Target, an aminopeptidase from Gammaproteobacteria: MALKKDKQKVLGEVFDEARVRSFLNVPARPDVNQDYDILEKAYRGMKAENFETFVNFFKEEGRDLNAKNPAGQTFLQVISEHKLAADYIDILKSAGAKY

Starting design, a 94-residue minibinder: MSEISKKFVEFFKKILKAKKPKEIIEAYEEFKEDIKDLKDEEEIEELVELVREAVFKIFDLANKVEKKGGDVKLANLAIKVLLELSDIFDKKLN

Modelled complex:
């Protein structure tokens, strides 16, 4: 199979899924935990429905939803202050992320 | 598209054309001045979506450059300033 998903099923959805999955391959910033860095980039780079799909892939690869930034904060702690984050917070909590 | 969103697009074009970190930083500082007094929530929300698209595009470009063994330093700086911009917009909406 050349593609990760069966392209003829839902063309738009297959397209979105591949783009979402590509976020897992981001080169990490050298002084930030890789899992934290990836979470931040996904949060900032996709809308909530795609973020939910991303979190599923993130967990599938065994990555740490509770990775901490240099200040010792989890990603959930950081975005809890953001006004537009409600859907993303719900997604992370449902996936098992902790404050 | 609002006038400030058009300025964001021009800023993003400068990022895409940049060959040196200084070019990204100067474009970013100029755009930060453009949004300094921005308070309109609809315009800020539009910009949040534009930044989201920009982050995704730079991210895709960085992956392609890295797969070819190229230097991703400029892409990483671009992502850094875009993430800072997202944070600025979150603060403005509070």
């Amino acid at each position: 199979m050349a593609l990760k998903k069966d392209k003829q099923k839902v063309l738009g959805e297959v397209f979105d899924e591949a783009r979402v999955r590509s976020f897992l391959n981001v080169p990490a910033r050298p002084d930030v935990n890789q899992d934290y860095d990836i979470l931040e980039k996904a949060y900032r780079g996709m809308k909530a429905e795609n973020f939910e799909t991303f979190v599923n892939f993130f967990k599938e690869e065994g990555r740490d939803l509770n990775a901490k930034n240099p200040a010792g904060q989890t990603f959930l702690q950081v975005i809890s202050e953001h006004k537009l984050a409600a859907d993303y917070i719900d997604i992370l909590k449902s996936a098992g992320a902790k404050y | 598209m609002s006038e400030i969103s058009k300025k964001f697009v021009e800023f993003f074009k400068k990022i895409l054309k940049a060959k040196k970190p200084k070019e990204i930083i100067e474009a970013y500082e100029e755009f930060k001045e453009d949004i300094k007094d921005l308070k309109d929530e609809e315009e800020i929300e539009e910009l949040v979506e534009l930044v989201r698209e920009a982050v995704f595009k730079i991210f895709d470009l960085a992956n392609k450059v890295e797969k070819k063994g190229g230097d991703v330093k400029l892409a990483n700086l671009a992502i850094k300033v875009l993430l800072e911009l997202s944070d600025i917009f979150d603060k403005k909406l509070n």

The site on the target includes a nonpolar patch at F23, V26 and P27, a stretch from E40 to K47, and a region around H82 and L84. The binder meets it with helices 3 and 4. All structures and binding effects here are computed, not measured. Each step is compared with the reference, the best design so far, which is initially the starting design.

## Step 1: F56V/D90S

Does F56V/D90S cost us anything in binding to the target?

Prediction: Yes, binding weakens. In the reference, binder F56 rests against target R19 and F23, while binder D90 forms a salt bridge with target R44 and a hydrogen bond with H82. The variant cannot be placed reliably, and the effects of the two edits cannot be separated. Neither is kept.

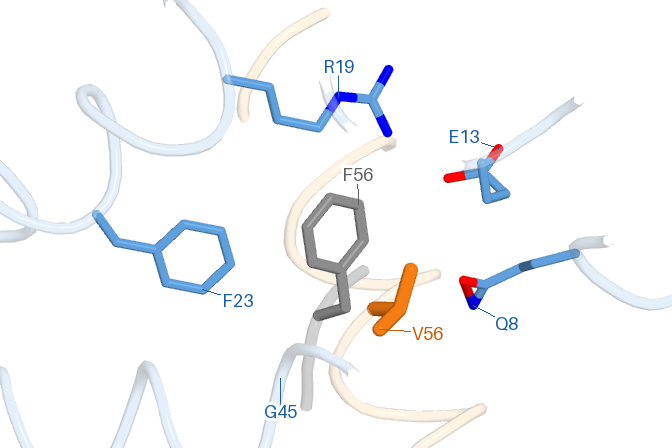
F56V near target R19, F23 and G45, with the old side chain gray, the new one orange and target residues blue. These views use one predicted model apiece and draw its polar contacts as dashes; the description keeps to bonds found in a majority of the models.

## Step 2: R52V/E66L

What's the effect of R52V/E66L on binding?

Prediction: Negative. On helix 3, binder R52 lies along target G45, M46 and K47, hydrogen bonding to the M46 backbone and Y88. Binder E66 touches target P27. Valine may be too short to cover arginine's surface, though there is no dependable pose to confirm this. The reference stays.

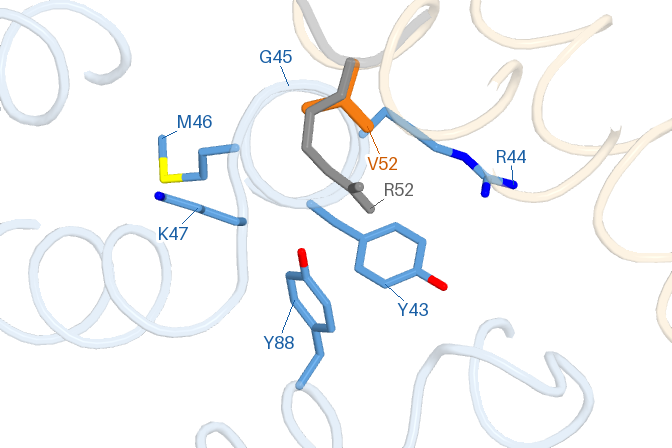
R52V overlaid on the reference pose, near target G45, M46, K47 and Y88.

## Step 3: L93D/N94E

Could you let me know whether L93D/N94E is likely to hurt the interaction?

Prediction: No, it probably stays about the same. Binder L93 leans on target L84, whereas D93 only grazes K83. Binder N94 brushes target E81 and K83, and E94 makes no lasting contact. These contacts at the binder's tail seem to contribute little here. The edits are not kept.

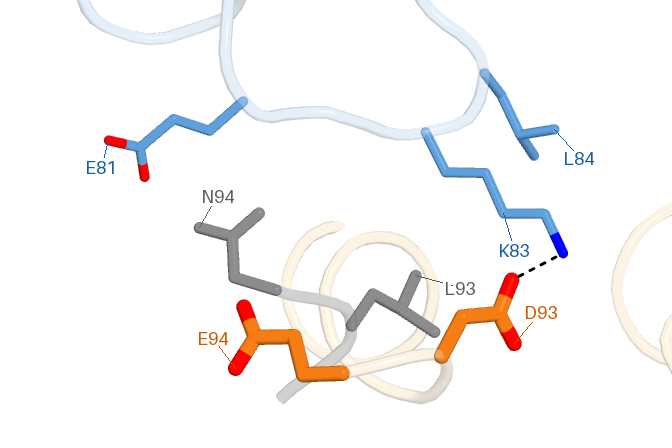
L93D/N94E near target E81, K83 and L84.

## Step 4: R52E/F56D

Does R52E/F56D cost us any binding?

Prediction: Yes, binding drops. Carboxylates replace both the binder arginine that spans target G45 to K47 and the ring beside target R19 and F23. No trustworthy pose emerges. Stripping water from two negative charges may be too costly at this interface. The reference is unchanged.

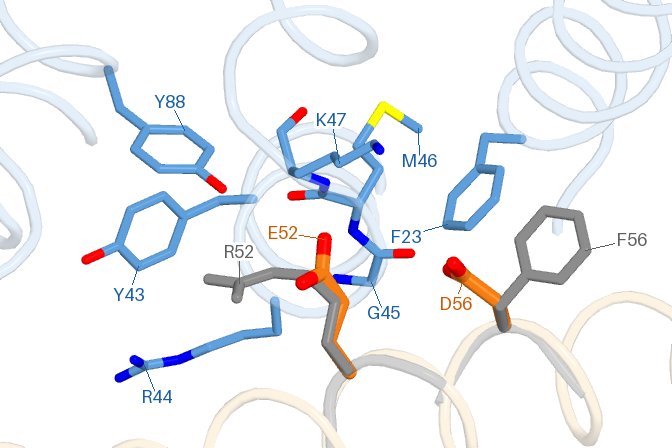
R52E/F56D overlaid on the reference pose, near target F23, G45, M46 and K47.

## Step 5: R52W/F59W

How does R52W/F59W affect binding?

Prediction: Negatively. Binder F59 sits against target S22, F23 and V26, and binder R52 follows target G45 to K47. Bulky, rigid tryptophans may fit poorly at either place, but their contacts are uncertain because the variant has no reliable placement. Both edits are dropped.

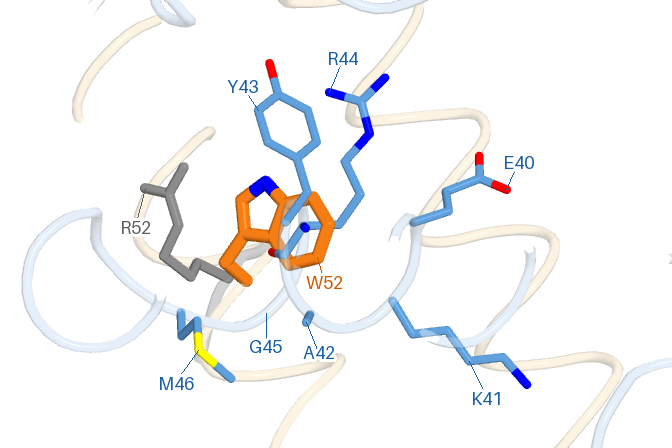
R52W overlaid on the reference pose, near target Y43, R44, G45 and M46.

## Step 6: F59V

Is F59V likely to hurt the interaction with the target?

Prediction: No, it should help a great deal. Binder V59 keeps the contacts with target F23 and V26 but gives up S22, whose backbone gains a hydrogen bond from binder N63. A smaller nonpolar side chain plausibly lets helix 3 settle more comfortably while still covering the patch. This variant becomes the reference.

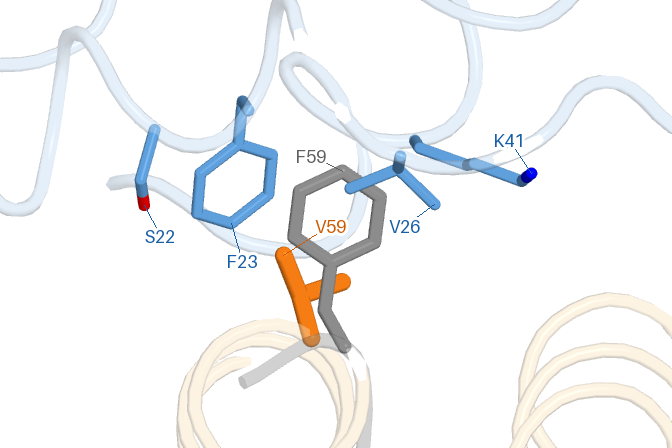
F59V near target S22, F23, V26 and K41.

## Step 7: D90K

Does D90K cost us anything in binding?

Prediction: Yes, the loss is large. Binder D90, on helix 4, pairs with target R44 and hydrogen bonds to H82. With lysine there, no dependable complex is found. The likely cause is that attraction to the arginine turns into repulsion. The reference keeps D90.

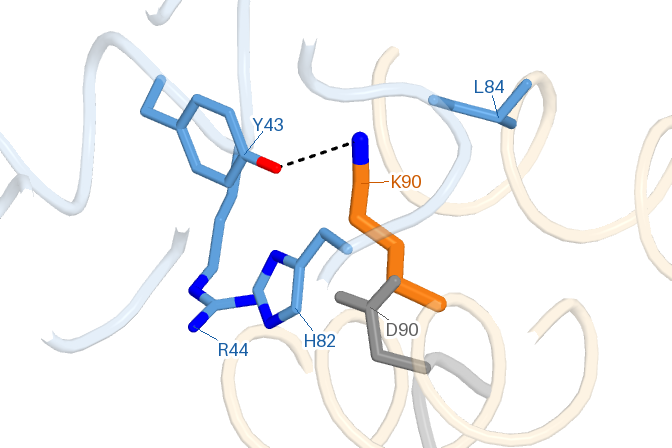
D90K near target Y43, R44, H82 and L84.

## Step 8: N94Y

What's the effect of N94Y?

Prediction: Negative. In the current reference, the binder's terminal N94 hydrogen bonds to the backbone of target E81. Tyrosine also hydrogen bonds to E81, so the contacts do not readily explain the decline. N94 stays.

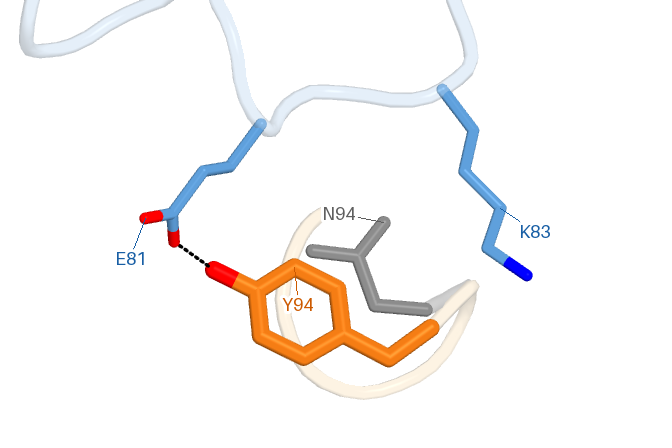
N94Y near target E81 and K83, with the reference binder overlaid on the variant's pose.

## Step 9: N63Y/D90S

Could you tell me whether N63Y/D90S is likely to hurt the interaction?

Prediction: Yes, it likely hurts it badly. Binder N63 hydrogen bonds to the backbone and side chain of target S22, whereas Y63 merely rests against it. Binder S90 still touches target H82 but no longer hydrogen bonds to it, and the salt bridge to R44 becomes a hydrogen bond. Binder S86 gains a bond to target R44, and binder I79 leaves target K41. Weaker polar pairing at either edited position could be responsible. Neither edit is kept.

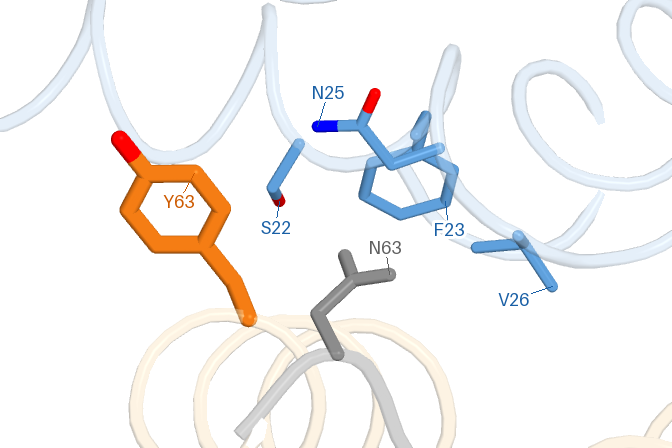
N63Y near target S22, F23, N25 and V26.

## Step 10: F56Q/S86A

Does F56Q/S86A cost us any binding?

Prediction: No, it gains binding. Binder F56 lies on target R19 and F23, while Q56 instead meets G45 and hydrogen bonds to its backbone. Binder A86 touches target R44, as serine does. The binder shifts, bringing its A62 and V72 onto target P27. Binder R52 loses its hydrogen bonds to target M46 and Y88, and binder N63 its bond to the target S22 side chain. A neutral amide may suit the exposed backbone, though neither edit is isolated. Both enter the reference.

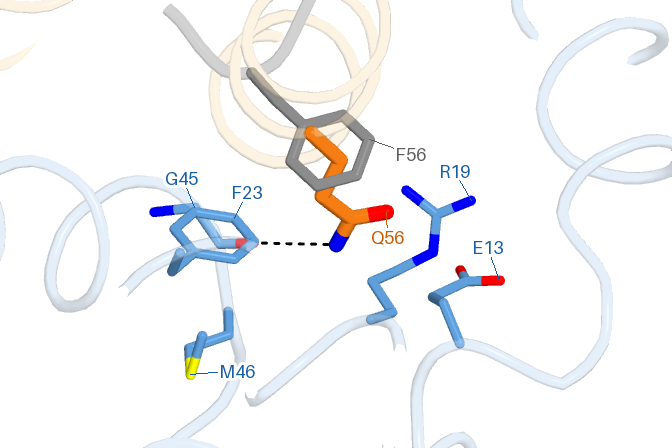
F56Q near target R19, F23, G45 and M46.

## Step 11: Q56F/L83F

What does Q56F/L83F do to binding?

Prediction: Weakens it. Binder F56 trades the hydrogen bond to target G45 for contact with F15, R19 and F23. Binder F83 keeps leucine's contacts with target E40, K41 and R44 and adds R29. Binder R52 regains its bond to target M46, but binder A62 and V72 leave target P27, and binder K64 nears the similarly charged target R19. This fits a preference for glutamine at 56, although L83F may contribute. The reference stands.

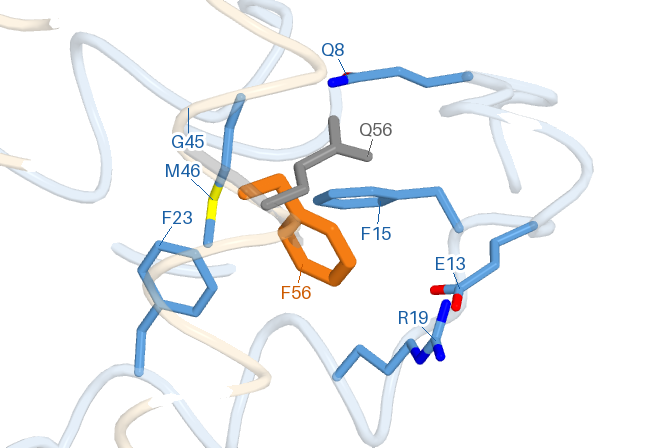
Q56F near target F15, R19, F23 and G45.

## Step 12: A62V/N76W

Would A62V/N76W be likely to hurt the interaction?

Prediction: Yes, severely. Binder V62 touches target P27, as alanine does. Binder N76 only skims the target loop from P27 to P30, whereas W76 presses against it and hydrogen bonds to the P27 backbone. Binder V72 loses its contact with that proline. Crowding is possible, but the contacts alone do not explain so large a decline. The edits are dropped.

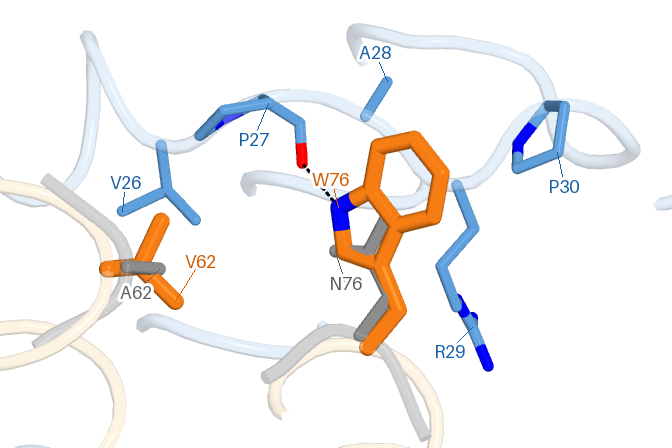
A62V/N76W near target V26, P27, A28, R29 and P30.

## Step 13: R52Y/V59N

Is there a cost in binding from R52Y/V59N?

Prediction: Yes, a heavy one. Binder R52 runs along target G45 to K47, and binder V59 covers target F23 and V26. The variant has no reliable pose. Polar asparagine may suit the nonpolar patch poorly, and tyrosine may be unable to follow arginine's flexible path. Neither is carried forward.

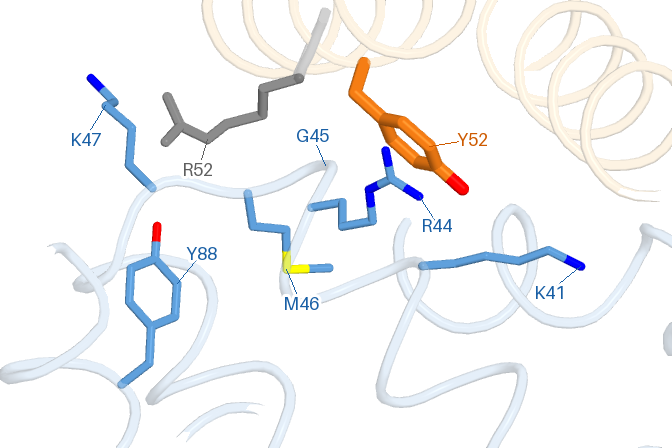
R52Y near target R44, G45, M46, K47 and Y88.

## Step 14: V48L/I79F

What's the effect of V48L/I79F?

Prediction: Positive. On helix 4, binder I79 touches target K41, while F79 reaches V26 as well. Binder V48 rests on target L84, but L48 only brushes R44 and L84. Target R44 gains contact with binder R52 and a hydrogen bond to the binder A86 backbone, while losing binder V55. The ring's wider nonpolar reach is a plausible explanation, though the edits are not tested separately. Both join the reference.

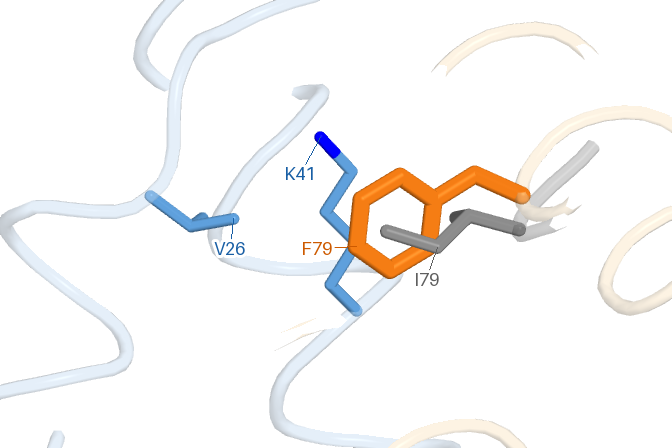
I79F near target V26 and K41.

## Step 15: V72I

Could you say whether V72I is likely to hurt the interaction?

Prediction: No, it probably stays much the same. This binder loop position touches target P27 with either side chain, while binder A62 loses that contact in the variant. The extra carbon may simply redistribute packing around the proline. The reference keeps V72.

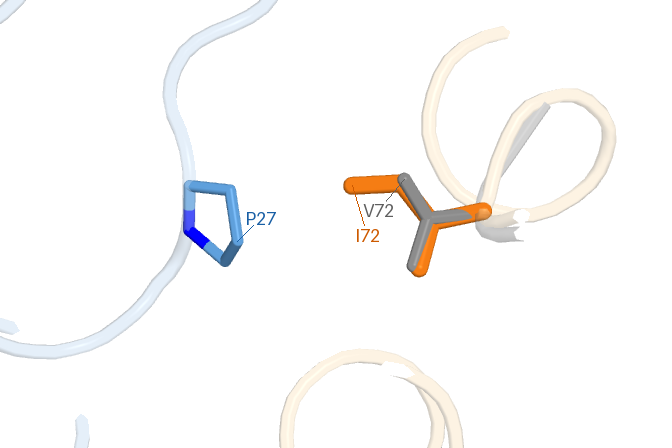
V72I near target P27.

## Step 16: L83V/L93E

Does L83V/L93E cost us anything in binding?

Prediction: Yes, binding falls. Binder V83 retains target E40 and R44 but no longer reaches K41. Binder E93 gives up leucine's contacts with target K83 and L84. Binder N76 gains a hydrogen bond to target K41, but binder D90 and N94 lose theirs to target H82 and E81. The end of helix 4 may be less well seated. Since step 3 tolerates an acid at 93, charge there is not clearly to blame. Neither edit is kept.

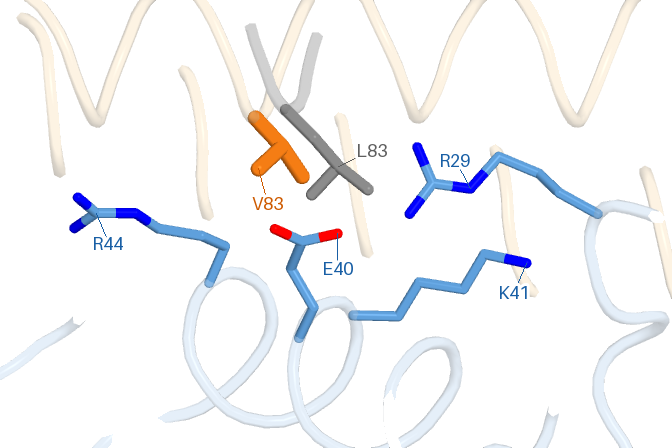
L83V near target R29, E40, K41 and R44.

## Step 17: V9I/E53K

What's the effect of V9I/E53K?

Prediction: Neutral. Binder positions 9, on helix 1, and 53, on helix 3, make no persistent contact with the target before or after, which probably explains why even a charge reversal matters little. The reference is unchanged.

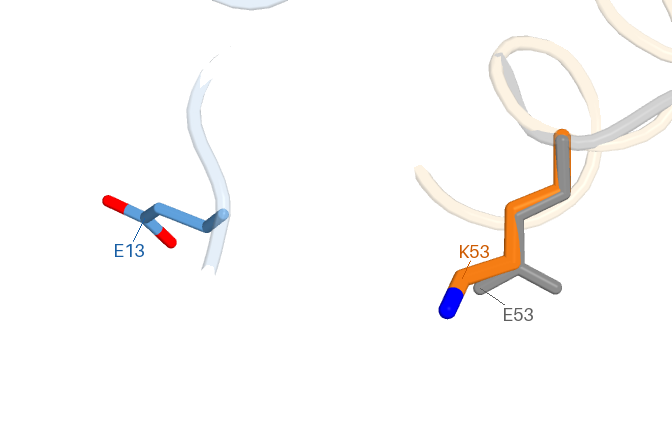
E53K near target E13.

## The overall best design

Which design ranks highest?

Prediction: The one from step 14, which carries V48L/F56Q/V59/I79F/S86A, with V59 coming from F59V, and is expected to bind far better than the start.

Its sequence: MSEISKKFVEFFKKILKAKKPKEIIEAYEEFKEDIKDLKDEEEIEELLELVREAVQKIVDLANKVEKKGGDVKLANLAFKVLLELADIFDKKLN

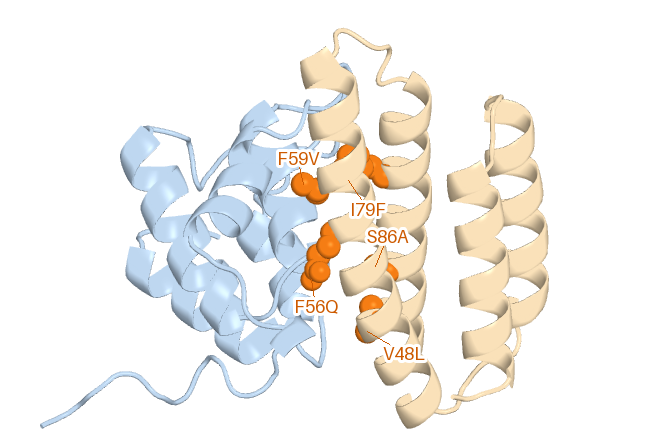
The whole final complex, with the target pale blue, the binder pale orange and side chains that differ from the start as orange spheres.

## What does this target want from a binder?

On binder helix 3, the predictions favor a small nonpolar side chain at 59 against target F23 and V26, the only gain traced to a single edit. They also favor neutral amides at 56 and 63, which hydrogen bond to the target backbone at G45 and S22, and a long, flexible arginine at 52 along target R44 to K47. The evidence for those three positions comes from paired edits.

On helix 4, they favor aspartate at 90 facing target R44 and H82. In the best model, binder L83, A86 and D87 also surround that arginine, and an aromatic ring at 79 spans target V26 and K41. Modest nonpolar side chains at binder 62 and 72 cover target P27.

The predictions argue against a positive charge at binder 90, a large ring at 59 and tyrosine at 94. With less certainty about each individual edit, they also disfavor replacing binder R52, N63 or L83, making position 59 polar, and adding bulk at both 62 and 76 beside the target's P27 loop.